# Mutating a minibinder against a Fic family toxin

The target is the toxin component of a Fic family toxin-antitoxin system from Actinacidiphila glaucinigra.

Target sequence: MSNEQPDHLHLEVPWLLQLAEQITGDPQANDFGPLFAAVSRHSAVAMGRDVYGSLWLKAGALLETLSRLRTLEHSNRQFALMAAIAFLQVNGHSVNFPPKEAAILVRDVAEGDKSVVDAARALRDWAAT

Starting binder: DDDDDDDEDDEEEEVDRIAMKLIQKFNQLFGRLLRFAKENDGGKGSPEILFSLIKIFAAFFNAFLDKVWKKLFDDDD

Predicted starting complex, target first:
Amino acid sequence: MSNEQPDHLHLEVPWLLQLAEQITGDPQANDFGPLFAAVSRHSAVAMGRDVYGSLWLKAGALLETLSRLRTLEHSNRQFALMAAIAFLQVNGHSVNFPPKEAAILVRDVAEGDKSVVDAARALRDWAAT
Amino acid sequence: DDDDDDDEDDEEEEVDRIAMKLIQKFNQLFGRLLRFAKENDGGKGSPEILFSLIKIFAAFFNAFLDKVWKKLFDDDD
């Protein structure tokens, strides 16, 4: 049992579904697997430590997983970004994302040109402004 | 030379700057609502209230990005 302060609020599948419901057209969730993968990944613990050791890395893991694995019939890139930023904001970090740069980041992550670490840096930089 | 390119990028930058200011204003309001909700529920925030705030965030995010995203990228995903 850990005595460390568990001050991170992790997303859960019902919360992800609530986010997706707000997307224009309410796209059908055709594969729930990526939702469970994203939840398990960003909250993962190994050898008593968070696998993703910062909120920024956890948000990057959400973004990468949901942008590369199709949950919804459409708008998965928007969904991935929405989830990552929602996670940061419920944990007290306002992310003032420039929409064009955010769209480019999500595209690059989804296509494999950027990784969790790249996404974490961008999100952190946007929160610092 | 008939390439129409740079002037359109200037208009996208202006839209992006205006959009950024709207995001900043929303984030300021959302942050105050989140803090208020947590303080009124013993500092934790009830799951029901957090769900409502997440739905408000998602509605703003979608309405904003759906409109701005299409103008910036002409994306029809």
């Amino acid at each position: 049992m850990s005595n460390e302060q568990p001050d991170h609020l992790h997303l859960e599948v019902p919360w992800l579904l609530q986010l997706a419901e707000q997307i224009t057209g309410d796209p059908q969730a055709n594969d729930f697997g990526p939702l469970f993968a994203a939840v398990s990944r960003h909250s993962a613990v190994a050898m008593g430590r968070d696998v993703y050791g910062s909120l920024w890395l956890k948000a990057g893991a959400l973004l990468e997983t949901l942008s590369r694995l199709r949950t919804l019939e459409h708008s998965n890139r928007q969904f991935a970004l929405m989830a990552a930023i929602a996670f940061l904001q419920v944990n007290g970090h306002s992310v003032n994302f420039p929409p064009k740069e955010a769209a480019i980041l999500v595209r690059d992550v989804a296509e494999g040109d950027k990784s969790v670490v790249d996404a974490a840096r961008a999100l952190r930089d946007w929160a610092a402004t | 030379d008939d390439d129409d390119d740079d002037d359109e990028d200037d208009e996208e930058e202006e839209v992006d700057r205006i959009a950024m200011k709207l995001i900043q204003k929303f984030n300021q309001l959302f942050g105050r609502l989140l803090r208020f909700a947590k303080e009124n529920d013993g500092g934790k925030g009830s799951p029901e209230i957090l769900f409502s705030l997440i739905k408000i965030f998602a509605a703003f995010f979608n309405a904003f990005l759906d409109k701005v995203w299409k103008k910036l990228f002409d994306d029809d995903d």

The structures and binding changes described here are all computed for each variant, and none is measured.

## The two helices and the acidic tail

Step 1. In silico, Leu50His+Phe57Tyr should lower affinity for the target. In the reference, for now the starting binder, both sit on helix 2: Leu50 lies against the target's Trp15, and Phe57 against its Met82, Ile85, Ala86 and Gln89. The variant has no reliable placement. Both mutations bring polar groups to largely greasy surfaces, a possible cause.

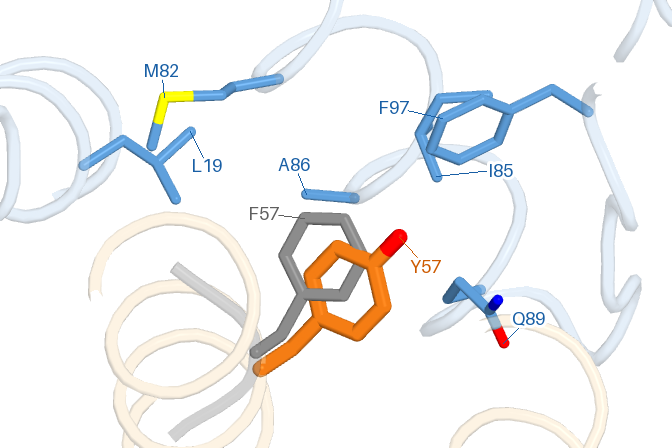
Phe57Tyr near the target's Met82, Ile85, Ala86 and Gln89, with the old side chain gray, the new one orange and target residues blue. Dashes in these pictures mark polar contacts in a single prediction; the text follows the consensus of the predictions, so the two can differ.

Step 2. Judged against the reference, the Gln24Glu+Leu72Phe variant's predicted hold is neither firmer nor looser. On helix 1, Glu24 touches the target's Asn96 just as glutamine does. Late in helix 2, Phe72 keeps the target's Lys100 but loses its Pro99. Both substitutions seem tolerated, and the reference stays.

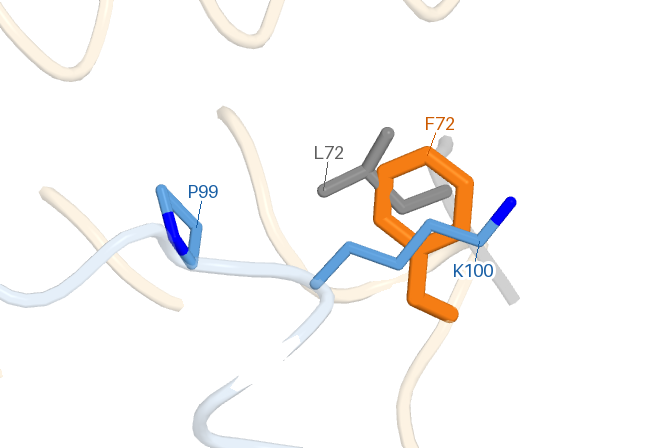
Leu72Phe beside the target's Pro99 and Lys100.

Step 3. Ile54Leu+Phe57Ile, within helix 2, is predicted to disfavor binding. The original Ile54 nestles among the target's Trp15, Leu19 and Val90, one turn from Phe57. No dependable complex emerges. Both replacements are hydrophobic, so shape may matter here as well as greasiness.

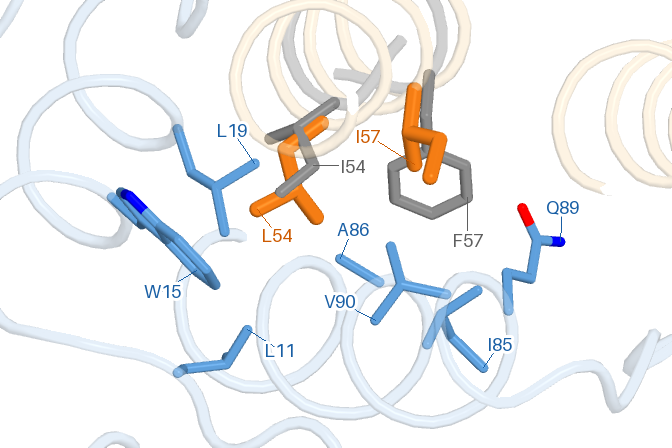
Ile54Leu+Phe57Ile with the target's Trp15, Leu19, Ile85, Ala86, Gln89 and Val90.

Step 4. In silico, Leu34Lys+Lys55Val should lower affinity sharply. In the reference, Leu34 on helix 1 covers the target's Val90, and Lys55 on helix 2 leans on its Gln18. The variant's position is uncertain. A charge against valine and a short greasy group beside glutamine could each be a mismatch.

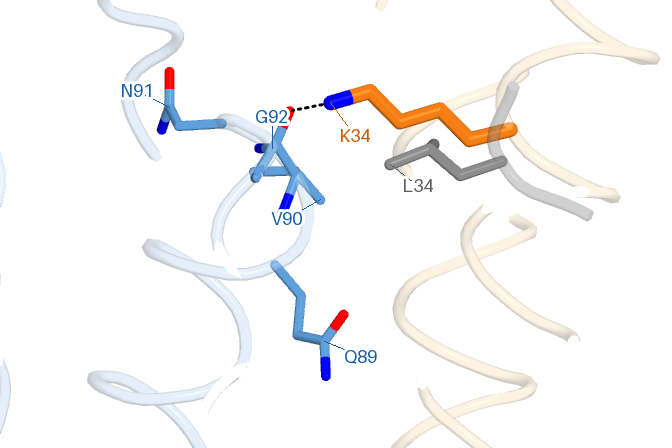
Leu34Lys near the target's Gln89 and Val90.

Step 5. The Lys38Phe+Leu72Trp variant's computed hold is much looser, with no trustworthy pose. Lys38, on helix 1, donates a hydrogen bond to the backbone of the target's Val90, which a phenylalanine side chain cannot do. Tryptophan may also be too bulky beside the target's Pro99 and Lys100, although phenylalanine fits there in step 2.

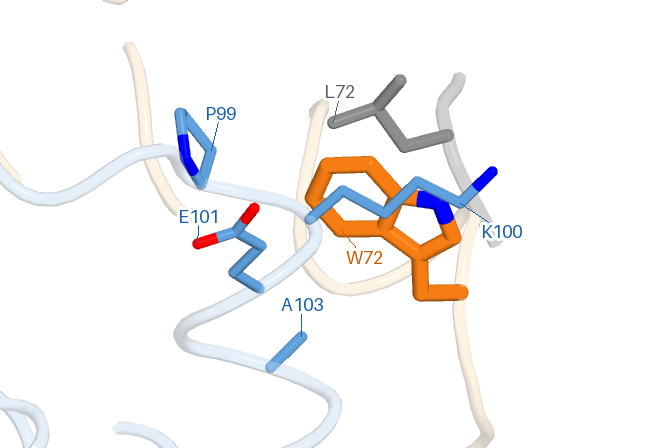
Leu72Trp by the target's Pro99 and Lys100, with the variant laid onto the earlier design's pose.

Step 6. Ile23Asn+Asp75Trp is predicted to disfavor binding strongly, and the model cannot settle the complex. The binder's Ile23, on helix 1, normally rests on the target's Asn96, Phe97 and Pro99, while Asp75 in the tail pairs with its Arg77. That salt bridge vanishes harmlessly in step 2, so losing the hydrophobic isoleucine is the likelier problem.

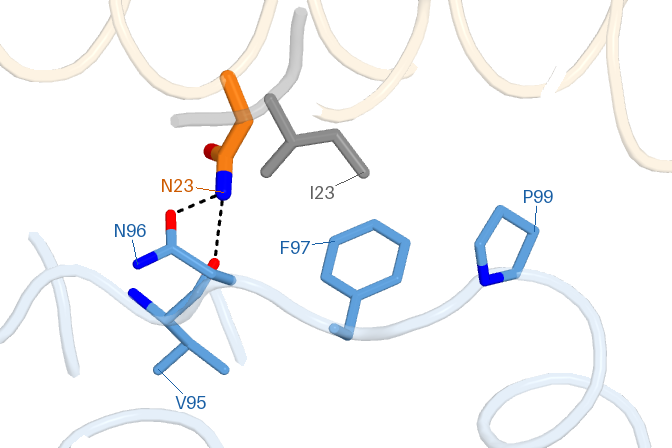
Ile23Asn facing the target's Asn96, Phe97 and Pro99.

## Helix 2 and the target's proline loop

Step 7. In silico, Phe51Ile+Trp69Met should raise affinity. Both replace aromatics on helix 2. Ile51 keeps the target's Trp15 and releases Pro14, while Met69 keeps its Ala103 and releases Leu81. The binder's Leu65 now reaches that Leu81, and its Ala58 meets the target's Met82. Slimmer side chains may let the helix seat better. This variant becomes the reference.

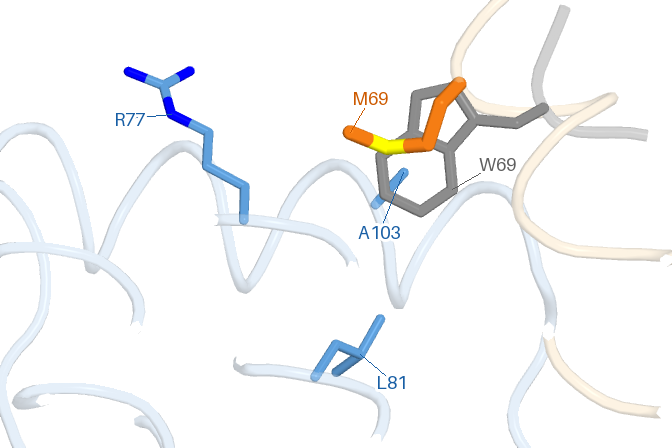
Trp69Met with the target's Arg77, Leu81 and Ala103.

Step 8. Against the new reference, the Met20Gly+Asp77Ala variant's predicted hold is looser. Met20 on helix 1 lies over the target's Phe97 and Pro98, whereas glycine only grazes Pro99. Tail position 77 has no stable partner before or after. The two contacts gained in step 7 disappear, which may contribute, and the pair is dropped.

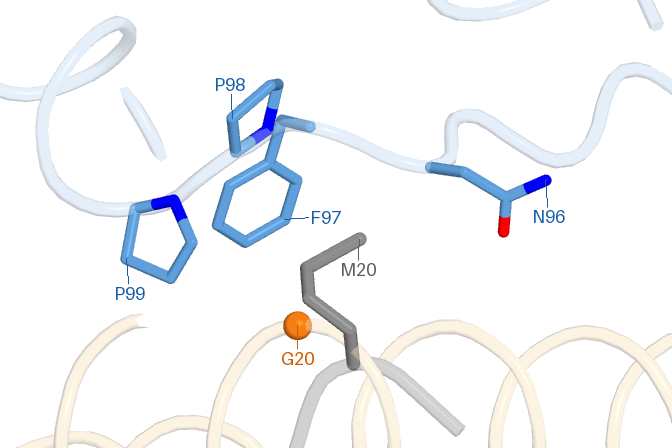
Met20Gly beside the target's Phe97, Pro98 and Pro99.

Step 9. Phe57Ala+Asn62Ser, in the middle of helix 2, favors binding in the model. Ala57 gives up the ring's contacts with the target's Ile85 and Ala86 and only brushes Gln89. Like asparagine, Ser62 hydrogen-bonds to the target's Gln78 and the backbone of its Gln22 and Thr24, and it also touches Met82. Less bulk with polar anchoring preserved may suit this surface, though neither mutation is tested alone. Both enter the reference.

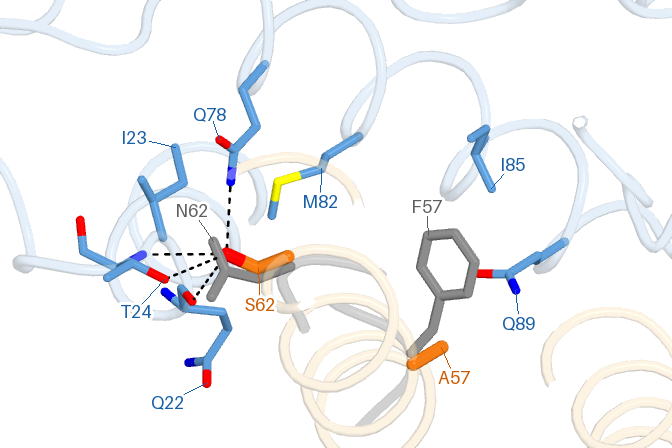
Phe57Ala+Asn62Ser with the target's Gln22, Thr24, Gln78, Met82, Ile85 and Gln89.

Step 10. In silico, Met20Ile+Leu34Ser should lower affinity greatly. These helix 1 residues now touch the target's Pro98 and Gln89, respectively, and the variant has no credible placement. As in step 4, a polar replacement for Leu34 accompanies a large drop, hinting that this position needs a hydrophobic side chain.

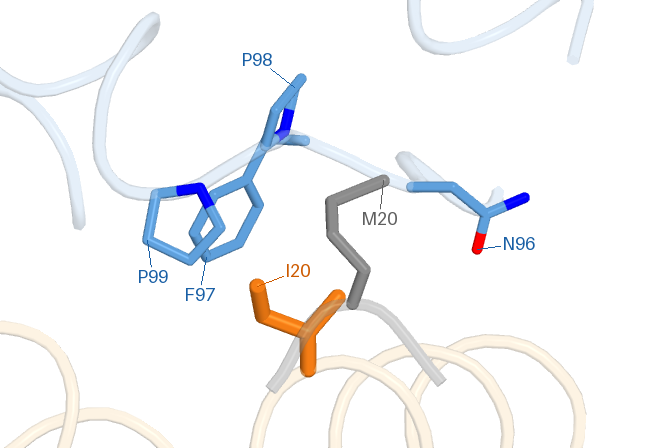
Met20Ile near the target's Phe97, Pro98 and Pro99.

Step 11. The Met20Ala+Lys38Pro variant's modelled hold is far looser, and its pose is unresolved. Alanine shortens the side chain that reaches the target's Pro98. Proline cannot make the lysine's hydrogen bond to the target's Val90 and could distort the end of helix 1.

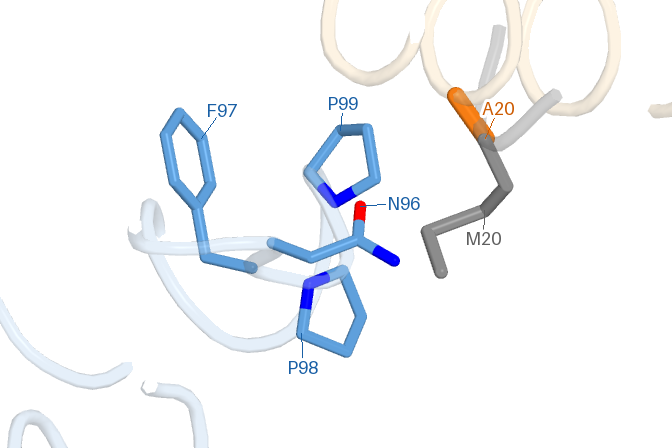
Met20Ala opposite the target's Phe97, Pro98 and Pro99.

Step 12. Gly31Ala+Leu65Val is predicted to disfavor binding heavily. On helix 1, position 31 merely skims the target's Ser94 either way. On helix 2, Leu65 spans the target's Gln78, Leu81 and Phe97, but valine reaches only Gln78. The shorter side chain probably leaves a hydrophobic hollow unfilled.

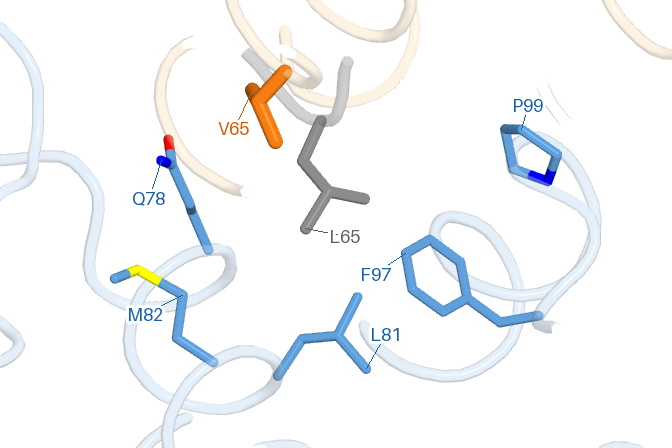
Leu65Val among the target's Gln78, Leu81 and Phe97.

Step 13. In silico, Met20Gly+Ala59Arg should raise affinity. On helix 2, Ala59 hardly reaches the target's Gln22, whereas arginine is long enough to hydrogen-bond to it. Gly20 gives up the target's Pro98, but nearby the binder's Ala19 settles on Pro99 and its Asp16 bonds to the target's Lys100 backbone. Met20Gly also appears in the weaker prediction of step 8, so the gain may depend on Arg59 or on the intervening helix 2 mutations. This is the new reference.

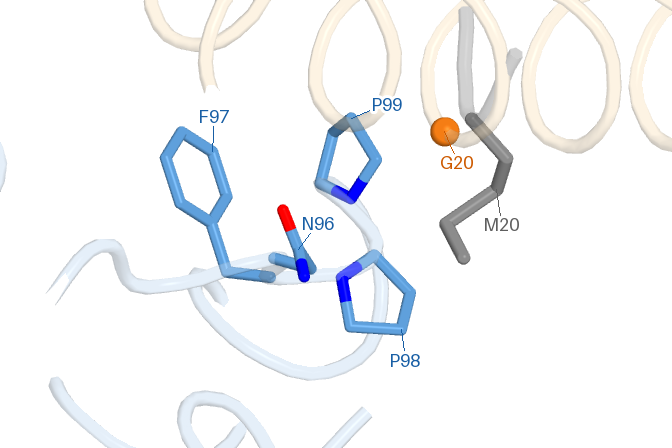
Met20Gly with the target's Asn96, Phe97, Pro98 and Pro99.

## The tail and the polar edges

Step 14. Judged against the reference, the Asp76Asn+Asp77Ala variant's predicted hold is unchanged. In the tail, Asn76 hydrogen-bonds to the target's His74 and Ser75, which aspartate scarcely touches. Ala77 loses a salt bridge to the target's Arg70 and shifts its backbone bond from the target's Ser75 to the following residue. The exchanges may cancel, or the tail may matter little. The reference stays.

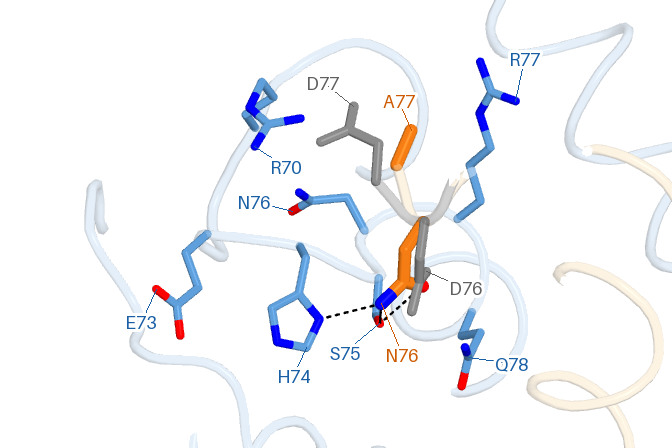
Asp76Asn+Asp77Ala near the target's Arg70, His74, Ser75 and Asn76.

Step 15. Lys55Leu+Asp76Asn disfavors binding in the model. Leu55 keeps the lysine's contacts with the target's Gln18 and Gln22 and adds its Leu19, while the binder's Asn76 finds no lasting partner this time. The added contact brings no net benefit, perhaps because lysine's charged tip suits the glutamines better.

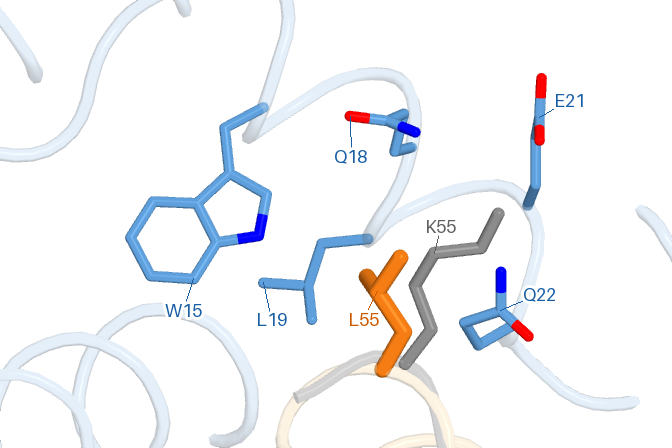
Lys55Leu beside the target's Gln18, Leu19 and Gln22.

Step 16. In silico, Lys55Leu+Met69Phe should lower affinity. Leu55 again adds the target's Leu19, while the binder's Ile54 loses it. Phe69 extends the methionine's contacts with the target's Gln78 and Ala103 to Arg77 and Val106. With Leu55 present, the effect of the ring itself is unclear.

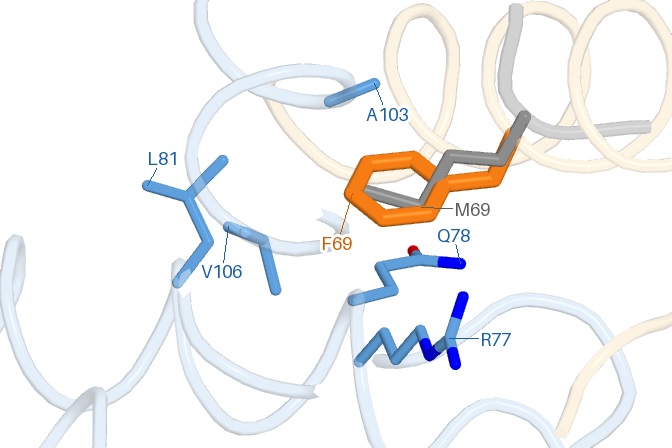
Met69Phe with the target's Arg77, Gln78, Ala103 and Val106.

Step 17. The Asp16Ala+Arg59Tyr variant's computed hold is looser. On helix 1, Ala16 loses the aspartate's contact and backbone hydrogen bond with the target's Lys100. Tyr59 only brushes the target's Gln22, where arginine forms a hydrogen bond. Losing polar links on both helices plausibly explains the decline.

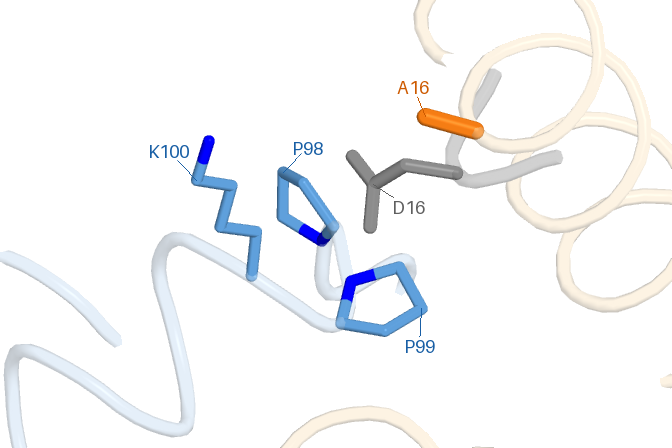
Asp16Ala near the target's Pro99 and Lys100.

Step 18. Gln24Lys+Lys55Leu is predicted to disfavor binding. Lys24 still touches the target's Asn96, and Leu55 again reaches its Leu19 as the binder's Ile54 lets go. Leu55 accompanies a decline with each of its partner mutations, which makes it the likely cause.

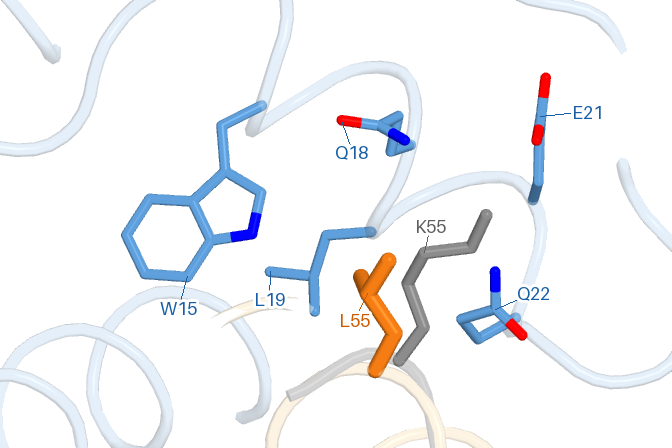
Lys55Leu facing the target's Gln18, Leu19 and Gln22.

Step 19. In silico, Asp16Tyr+Phe64Ile should not alter affinity. Tyr16 still lies against the target's Lys100, without the hydrogen bond, and Ile64 on helix 2 loses the phenylalanine's contact with its Pro99. The binder's Lys38 hydrogen bond and Ile54's contact with the target's Leu19 also disappear, so those losses alone probably do not explain the Leu55 results. The reference stays.

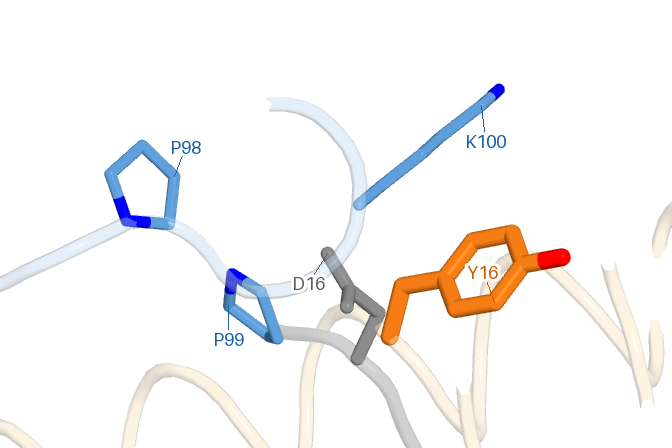
Asp16Tyr beside the target's Pro98, Pro99 and Lys100.

## The whole interface

The best design is the reference from step 13, carrying Met20Gly+Phe51Ile+Phe57Ala+Ala59Arg+Asn62Ser+Trp69Met. Its predicted binding is far better than that of the starting binder, and its interface is modelled with confidence.

Final binder: DDDDDDDEDDEEEEVDRIAGKLIQKFNQLFGRLLRFAKENDGGKGSPEILISLIKIAARFFSAFLDKVMKKLFDDDD

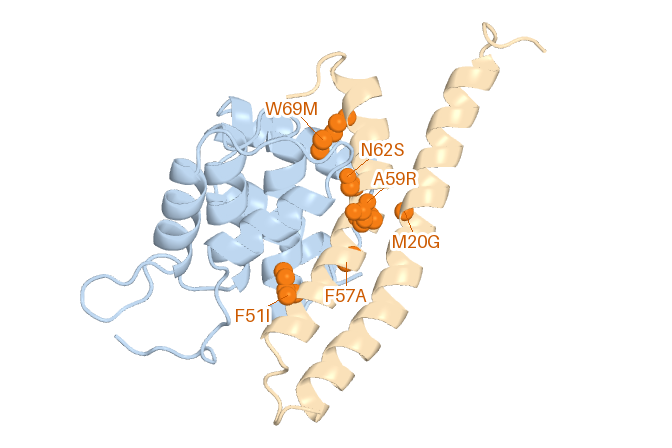
The final complex, with the target pale blue, the binder pale orange and side chains that differ from the start as orange spheres.

The predictions favor a hydrophobic core of well-fitted side chains, with the caveat that every mutation is tested in a pair. The binder's Leu65 fills the space by the target's Leu81 and Phe97, and its Ile23 covers Phe97 and Pro99. Its Leu50, Ile51 and Ile54 line the patch formed by the target's Trp15, Leu19 and Val90, with Leu34 on the target's Gln89. Moderate size is favored at binder positions 51 and 69, and small residues at 57 and 62. Glycine at 20 is favored only in the final combination.

Around that core, the predictions favor polar partners: the binder's Lys55 and Arg59 beside the target's Gln18 and Gln22, and its Ser62 bonding to Thr24 and Gln78. Lys38 is best retained, since both replacements accompany large predicted losses. Binder position 16 and the tail appear more forgiving.

The changes to avoid, by these predictions, are polar residues at binder positions 23, 34 and 50, a shortened side chain at 65, aliphatic replacements at 55, and added bulk at 57. Extra contacts alone do not ensure better predicted binding.